Client: The target is bis(5'-nucleosyl)-tetraphosphatase [asymmetrical], with this sequence: MYDEISAGAVLYLIDENSEIMYLILNYNYGHWDFPKGNMELGETEIDTVFREVSEETGIVDLQIINGFRQQISYKYRKKSKLVNKAVIYYLAETKSKKVVLSFEHVNFEWQTFEKALQKLSFENSKRVLRMANEFLLTPESMKRSSVKS

The starting minibinder has this sequence: SRDLRLAKKLIAKAQKLLAQFDAIKDDPNKLDKQAKILKDVRVTIKNLVKTIKSMKAKGEPTADLDRHLKTLITRFKAAIKHHMALQAAVAAAS

Here is the predicted structure of the unmutated complex.
């Protein structure tokens, strides 16, 4: 179905003021997005999330939040071929504020929902952030209707 | 060591790819080829980083490799900047 599949995470922490802070990365071509990357042969989606977050940020203490899995998909041209791409996003908590960027990134920020929403470069990423933030603010009993994995 | 040999091959590959980029970097009719080369450089550097991390975890010396890696990353980031500037110039001329 898809020619390319990536997995990534909406990664957040709870700061000392009990505020939800989301990690966004500035890539070398200038756009702001979540950590993500192409799935490798033999990986599950979660395997890819742990590997890509670790490679891009140095963060390894991910706690995957049960019940959140969002897929975005789009088509783009690669030479003369139309490529169907999917990106699978999980929601994950870390307690590690320290970020060690990979060579593929210029900068990073931990930001509140509103500031992260303004800074993300793509509408699909903004939509995923809105869903993640709403999910975190939703009472536990209502989250059962959102589980897709 | 096997990792040292692999690291040296990856350095040589990245240097060759960056030389190929440099040869065409100003040609506005080869933007797709330029992008392809830079993707290959990115993958090659990513593999080199993994190899050096493996060597460090085993206690193998990596100082010379770290110097080469730093130079490759600097060249790669400069190449991306150049490619973006050419893309913008082509878009502005259309």
């Amino acid at each position: 179905m898809y020619d390319e599949i990536s997995a990534g995470a909406v990664l957040y922490l709870i700061d000392e003021n009990s505020e939800i802070m989301y990690l966004i990365l500035n890539y070398n071509y200038g756009h702001w997005d979540f950590p993500k990357g192409n799935m490798e042969l033999g990986e599950t989606e979660i395997d890819t999330v742990f590997r890509e977050v670790s490679e891009e940020t140095g963060i390894v203490d991910l706690q995957i939040i049960n019940g959140f899995r969002q897929q975005i998909s789009y088509k783009y041209r690669k030479k003369s071929k139309l490529v169907n791409k999917a990106v699978i996003y999980y929601l994950a908590e870390t307690k590690s504020k320290k970020v060690v960027l990979s060579f593929e990134h210029v900068n990073f920020e931990w930001q509140t929902f509103e500031k992260a929403l303004q800074k993300l470069s793509f509408e699909n990423s903004k939509r995923v952030l809105r869903m993640a933030n709403e999910f975190l603010l939703t009472p536990e009993s209502m989250k059962r209707s959102s589980v897709k994995s | 060591s096997r990792d040292l040999r692999l690291a040296k091959k990856l350095i040589a590959k990245a240097q060759k790819l960056l030389a190929q980029f440099d040869a065409i970097k100003d040609d506005p009719n080869k933007l797709d080829k330029q992008a392809k080369i830079l993707k290959d450089v990115r993958v090659t550097i990513k593999n080199l980083v993994k190899t050096i991390k493996s060597m460090k975890a085993k206690g193998e010396p990596t100082a010379d490799l770290d110097r080469h890696l730093k130079t490759l990353i600097t060249r790669f980031k400069a190449a991306i900047k150049h490619h973006m500037a050419l893309q913008a110039a082509v878009a502005a001329a259309s």

Consultant: All the structures and binding effects we discuss are computed predictions, not measurements.

Client: Tell me whether the binder's Lys50Asn mutant is predicted to gain or lose affinity for the target.

Consultant: It is predicted to lose affinity. Lys50, in the binder's second helix, forms salt bridges with target Glu40 and Glu55, although it also lies near the like-charged target Arg51. The mutant cannot be placed reliably, but a shorter, neutral asparagine presumably gives up those bridges. The starting design remains the baseline.

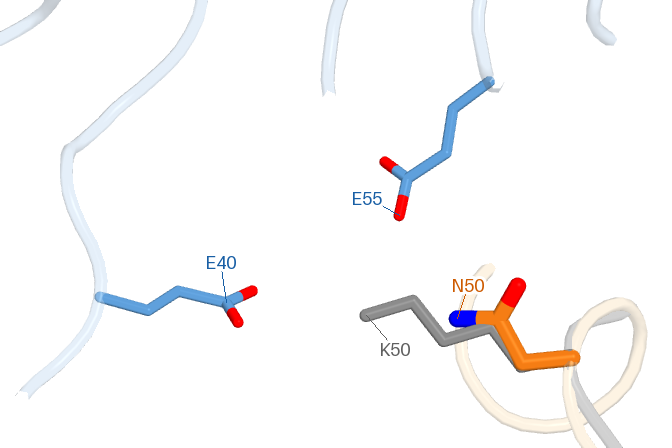
Lys50Asn is overlaid on the baseline pose near target Glu40 and Glu55, with the old side chain gray, the new one orange and target residues blue. Here and below, any dashes link polar atoms that lie close in one sampled model; the description keeps to bonds found in a majority of the models.

Client: True or false: with Lys77Tyr+Ile80Val, the binder is no longer expected to bind as well as the baseline.

Consultant: True, it is expected to bind less well. In the binder's third helix, Lys77 rests against target Phe103 and hydrogen-bonds to the backbone of target His105, while Ile80 meets target Asn28 and Tyr29. Tyrosine replaces a flexible amine-bearing chain with a ring, and valine has less reach than isoleucine. Either could be responsible, and the mutant's pose is uncertain. Neither is kept.

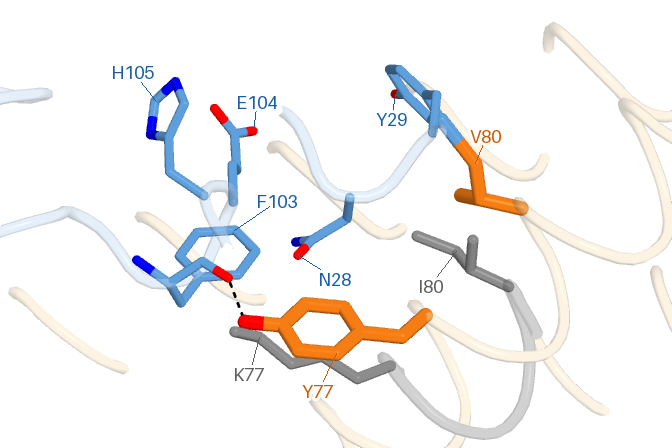
Lys77Tyr+Ile80Val is shown with target Asn28, Tyr29, Phe103 and His105.

Client: Can Lys39Asp+Ile73Trp be regarded as beneficial for predicted engagement of the target?

Consultant: No, it is predicted to be detrimental, so the baseline stands. Lys39, in the binder's second helix, lies near the like-charged target Lys78, and Ile73, in the third, leans on target Phe103. Aspartate should relieve the repulsion, whereas tryptophan might crowd the phenylalanine. With both changed and no dependable pose, their effects cannot be separated.

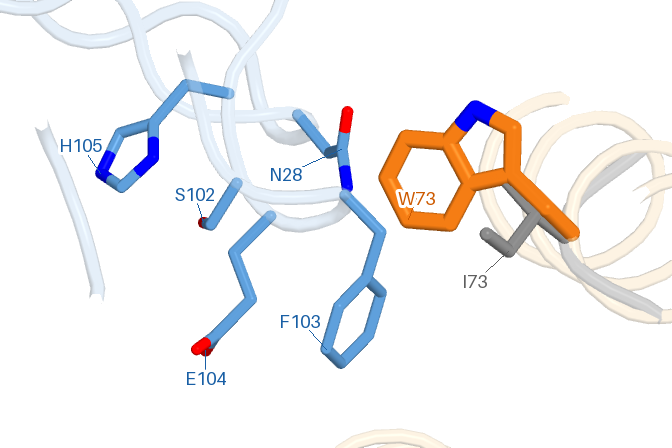
Ile73Trp is overlaid on the baseline pose near target Asn28 and Ser102 through His105.

Client: Would the predictions prefer Ala92Lys over the baseline for engaging the target?

Consultant: No, the baseline is predicted to bind better and stays. Ala92, near the end of the binder's third helix, has no consistent contact with the target, and the mutant has no clear placement. The contacts do not explain this result.

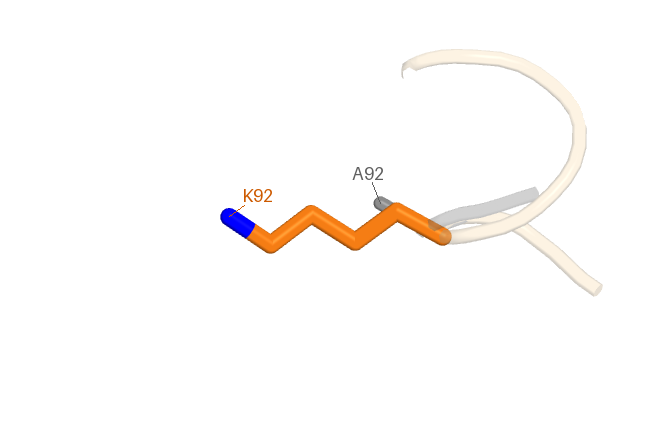
Ala92Lys is overlaid on the baseline pose, with no target residue close enough to draw.

Client: Could Ile80Leu give the binder a tighter modelled hold on the target?

Consultant: No, the modelled hold is looser, so Ile80 stays. It nestles against the target loop carrying Asn28 and Tyr29. Leucine is the same size but branches farther from the backbone, which suggests that shape matters here, though the mutant's pose is too uncertain to show how.

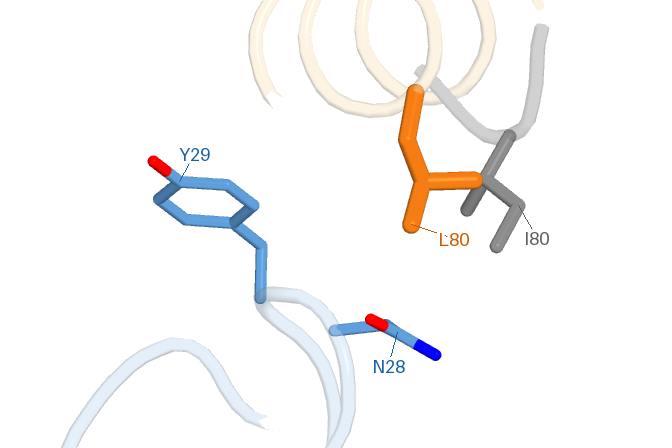
Ile80Leu is shown beside target Asn28 and Tyr29.

Client: Would Phe76Val be expected to bind more weakly than the baseline, or more strongly?

Consultant: More weakly, by the prediction. Phe76, in the binder's third helix, lies against Phe103 on a target loop. No trustworthy pose emerges for the mutant, but valine is probably too small to replace that contact between rings. Phe76 is retained.

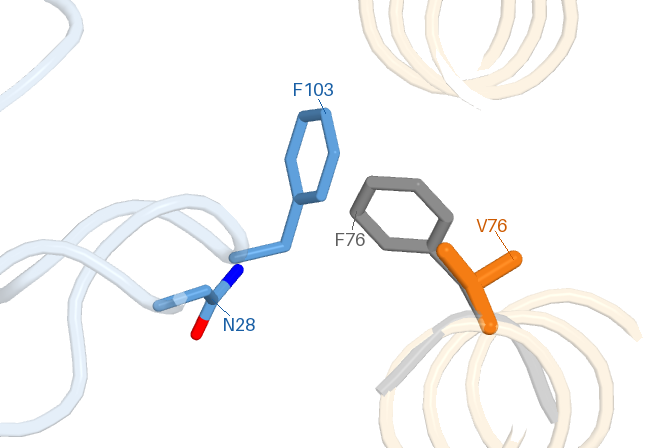
Phe76Val is overlaid on the baseline pose near target Asn28 and Phe103.

Client: Tell me whether Lys77His+Ile80Leu gains or loses predicted affinity.

Consultant: It loses predicted affinity and is set aside. Histidine is shorter than lysine and mostly neutral, so it may not preserve the contacts with target Phe103 and His105, although the binding geometry is unresolved. Ile80Leu, facing target Asn28 and Tyr29, is already unfavorable alone, so the loss cannot be pinned on histidine.

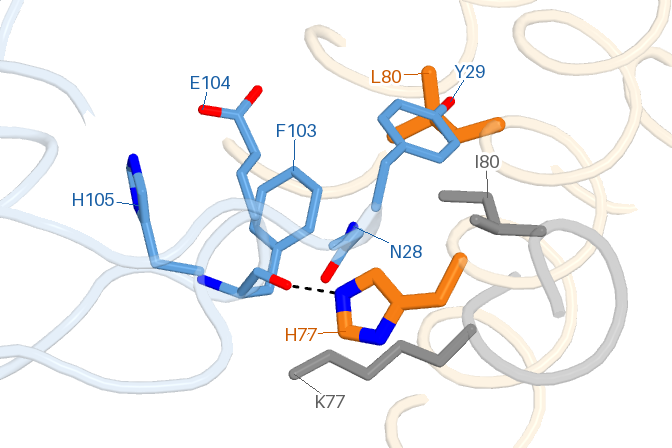
Lys77His+Ile80Leu is shown with target Asn28, Tyr29, Phe103 and His105.

Client: True or false: with Lys36Asp+Leu38Ile, predicted binding falls below the baseline.

Consultant: False; it is predicted to bind far better. Both positions lie in the binder's second helix. Lys36 has no lasting target contact, whereas Asp36 sits against target Lys79 and hydrogen-bonds to its backbone. Leu38 only grazes target Tyr29, whereas Ile38 packs against it. The binder's unchanged Asp40 also gains a salt bridge to target Lys79.

An acid plausibly suits this basic stretch of the target better than a lysine, and isoleucine seems to fit the tyrosine better, but neither substitution can take the credit alone. This mutant becomes the baseline.

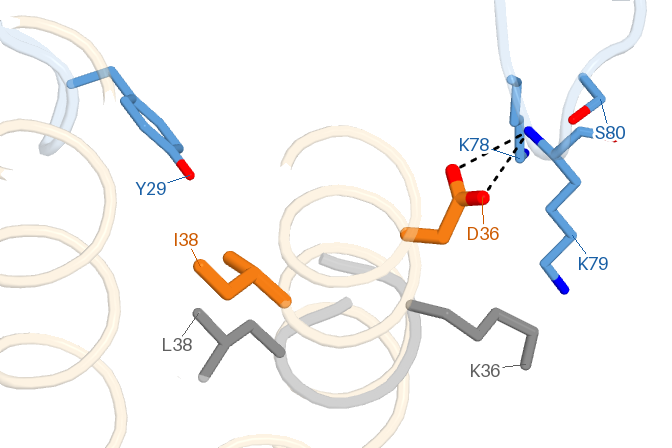
Lys36Asp+Leu38Ile is shown with target Tyr29, Lys78, Lys79 and Ser80.

Client: Can Lys50Arg be regarded as beneficial for computed engagement?

Consultant: Yes, it is computed to be beneficial. In the current baseline, binder Lys50 pairs only with target Glu40. Arg50 bridges to both Glu40 and Glu55, despite lying near target Arg51. Its longer reach and broad guanidinium group probably help it span those acids. Arg50 joins the baseline.

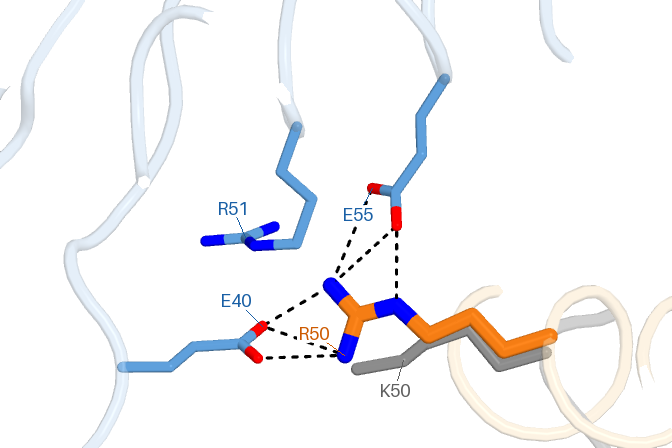
Lys50Arg is shown with target Glu40, Arg51 and Glu55.

Client: Would the predictions prefer Lys46Ala+Arg50Glu over that baseline?

Consultant: No, the baseline is predicted to bind far better and is kept. Lys46, in the binder's second helix, forms salt bridges with target Glu52 and Glu55 and touches target Phe103, with target Arg51 nearby. Alanine removes its charge and reach, while Glu50 puts an acid where Arg50 faces target Glu40 and Glu55. The mutant has no reliable pose. Lost charge complementarity is a likely cause, though each substitution's share is unknown.

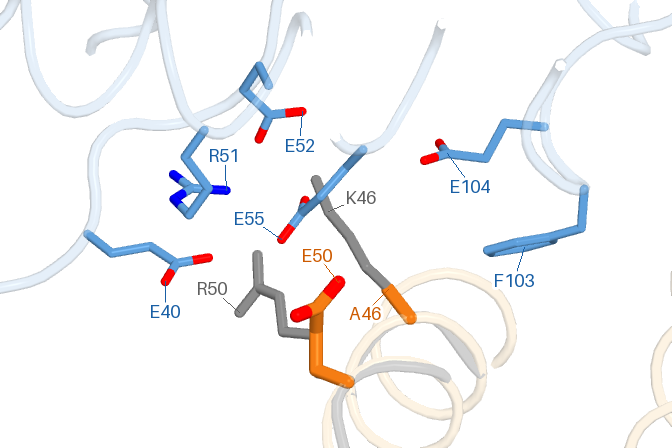
Lys46Ala+Arg50Glu is overlaid on the baseline pose near target Glu40, Arg51, Glu52, Glu55 and Phe103.

Client: Could Lys46Ala+Met84Ser tighten the predicted hold?

Consultant: No, the predicted hold is far looser, and neither substitution is kept. Binder Lys46 again loses the means to pair with the target's acids. Met84, which lies against target Tyr29 from the binder's third helix, becomes a small polar serine. The mutant's placement is unclear. Lys46Ala is common to both large losses, which hints that the lysine matters without isolating its effect.

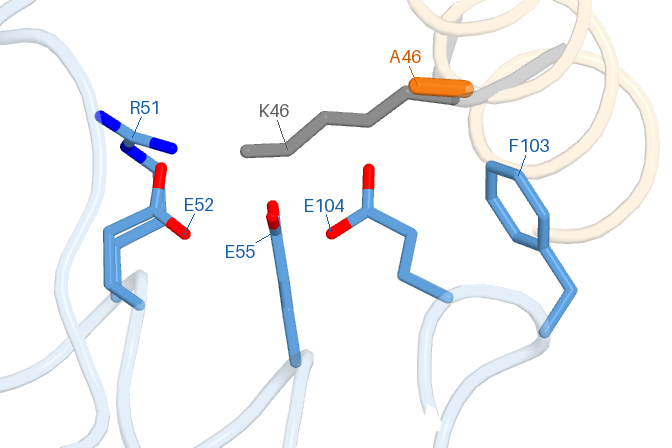
Lys46Ala is shown with target Arg51, Glu52, Glu55, Phe103 and Glu104.

Client: Would Lys39Asp alone make predicted binding weaker or stronger than the baseline?

Consultant: Stronger, according to the prediction. Binder Lys39 now only brushes target Tyr76, Arg77 and Lys78, and Asp39 just skims Lys78. Elsewhere, binder His83 loses its hydrogen bond to target Tyr29. Direct contacts therefore explain little, but a negative charge may suit this positive region at longer range.

Asp39 joins the baseline. That casts suspicion on the tryptophan in Lys39Asp+Ile73Trp, although that pair sits in a different background.

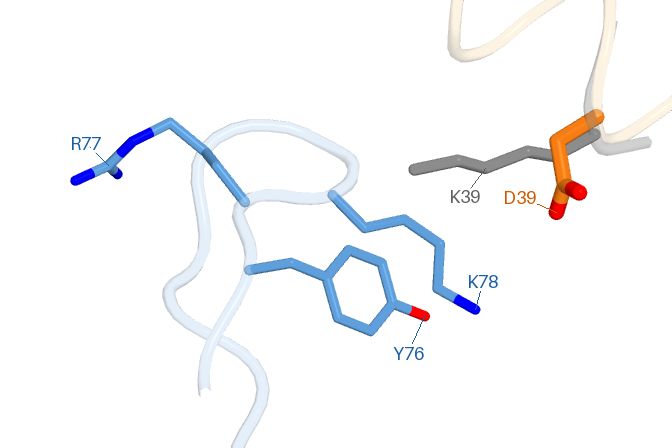
Lys39Asp is shown with target Tyr76, Arg77 and Lys78.

Client: Tell me whether Phe76Trp gains or loses computed affinity.

Consultant: Neither; computed affinity is about the same. Binder Trp76 keeps the contact with target Phe103 and also reaches target Asn28 and Glu104, with no evident benefit. Together with the valine result, this suggests that the position needs a sizable side chain and that phenylalanine is enough. The baseline keeps Phe76.

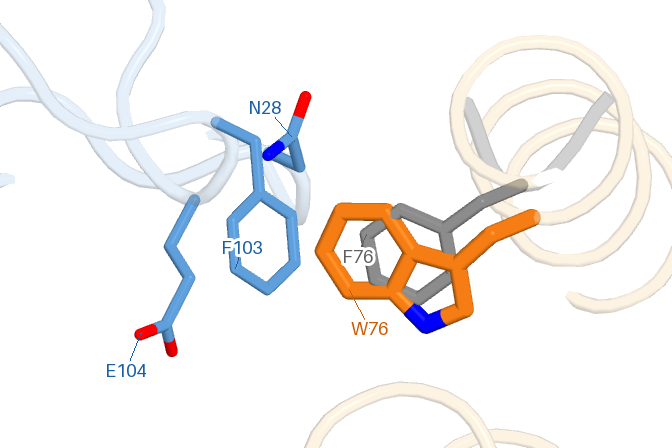
Phe76Trp is shown with target Asn28, Phe103 and Glu104.

Client: True or false: with Ile73Val, the binder is no longer expected to bind as well as the baseline.

Consultant: False; it is expected to bind about as well. Both isoleucine and valine rest on target Phe103, so the extra carbon appears dispensable here. Ile73 stays in the baseline.

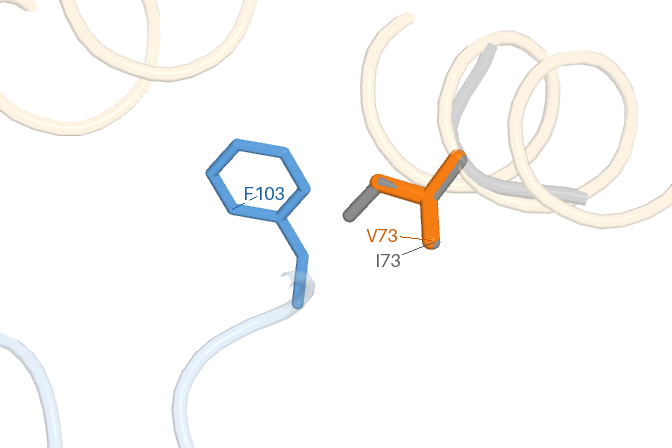
Ile73Val is shown beside target Phe103.

Client: Can Ile80Leu be regarded as beneficial for predicted engagement in the current baseline?

Consultant: No, it is again predicted to be detrimental and is dropped. Binder Leu80 touches target Asn28 and Tyr29 just as Ile80 does, so the contact partners do not explain the loss. A subtler preference for isoleucine's shape would fit the result in both backgrounds.

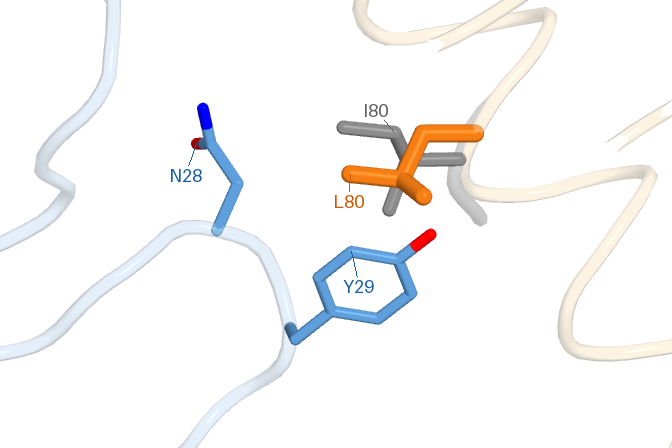
Ile80Leu is shown with target Asn28 and Tyr29.

Client: Which design comes out best overall?

Consultant: The one carrying Lys36Asp+Leu38Ile+Lys39Asp+Lys50Arg. It is predicted to bind far better than the start, and its interface is modelled with confidence. Its sequence is: SRDLRLAKKLIAKAQKLLAQFDAIKDDPNKLDKQADIIDDVRVTIKNLVRTIKSMKAKGEPTADLDRHLKTLITRFKAAIKHHMALQAAVAAAS

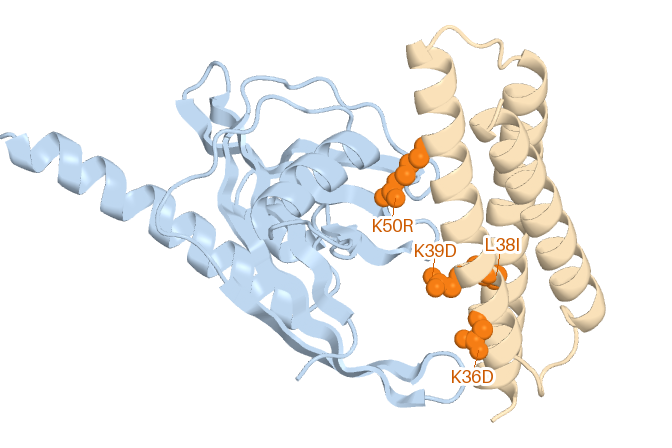
The whole final complex shows the target in pale blue and the binder in pale orange, with side chains that differ from the start as orange spheres.

Client: What does this target want from a binder?

Consultant: The predictions favor matched charges along the binder's second helix. Aspartates at 36, 39 and 40 suit the region around target Lys78 and Lys79. Farther along, long positive side chains meet acids: binder Arg42 pairs with target Glu104, Lys46 with target Glu52, and Arg50, preferred over lysine, with target Glu40 and Glu55.

They also favor close packing around the target's Phe103 and Tyr29. Binder Ile45, Ile73 and Phe76 surround Phe103, joined by Arg42 and Lys46. Position 76 does well with phenylalanine or tryptophan, and 73 with isoleucine or valine. The binder's hydrophobic Ile38, Ile80 and Met84 cover Tyr29, while its Lys77 and Ile80 lie against target Asn28.

In the binder, the predictions argue against asparagine at 50, valine at 76, leucine at 80 and, for unclear reasons, lysine at 92. On the less direct evidence of paired substitutions, they also discourage shortening Lys46 or Met84, reversing the charge at 50, and putting tryptophan at 73 or a ring at 77.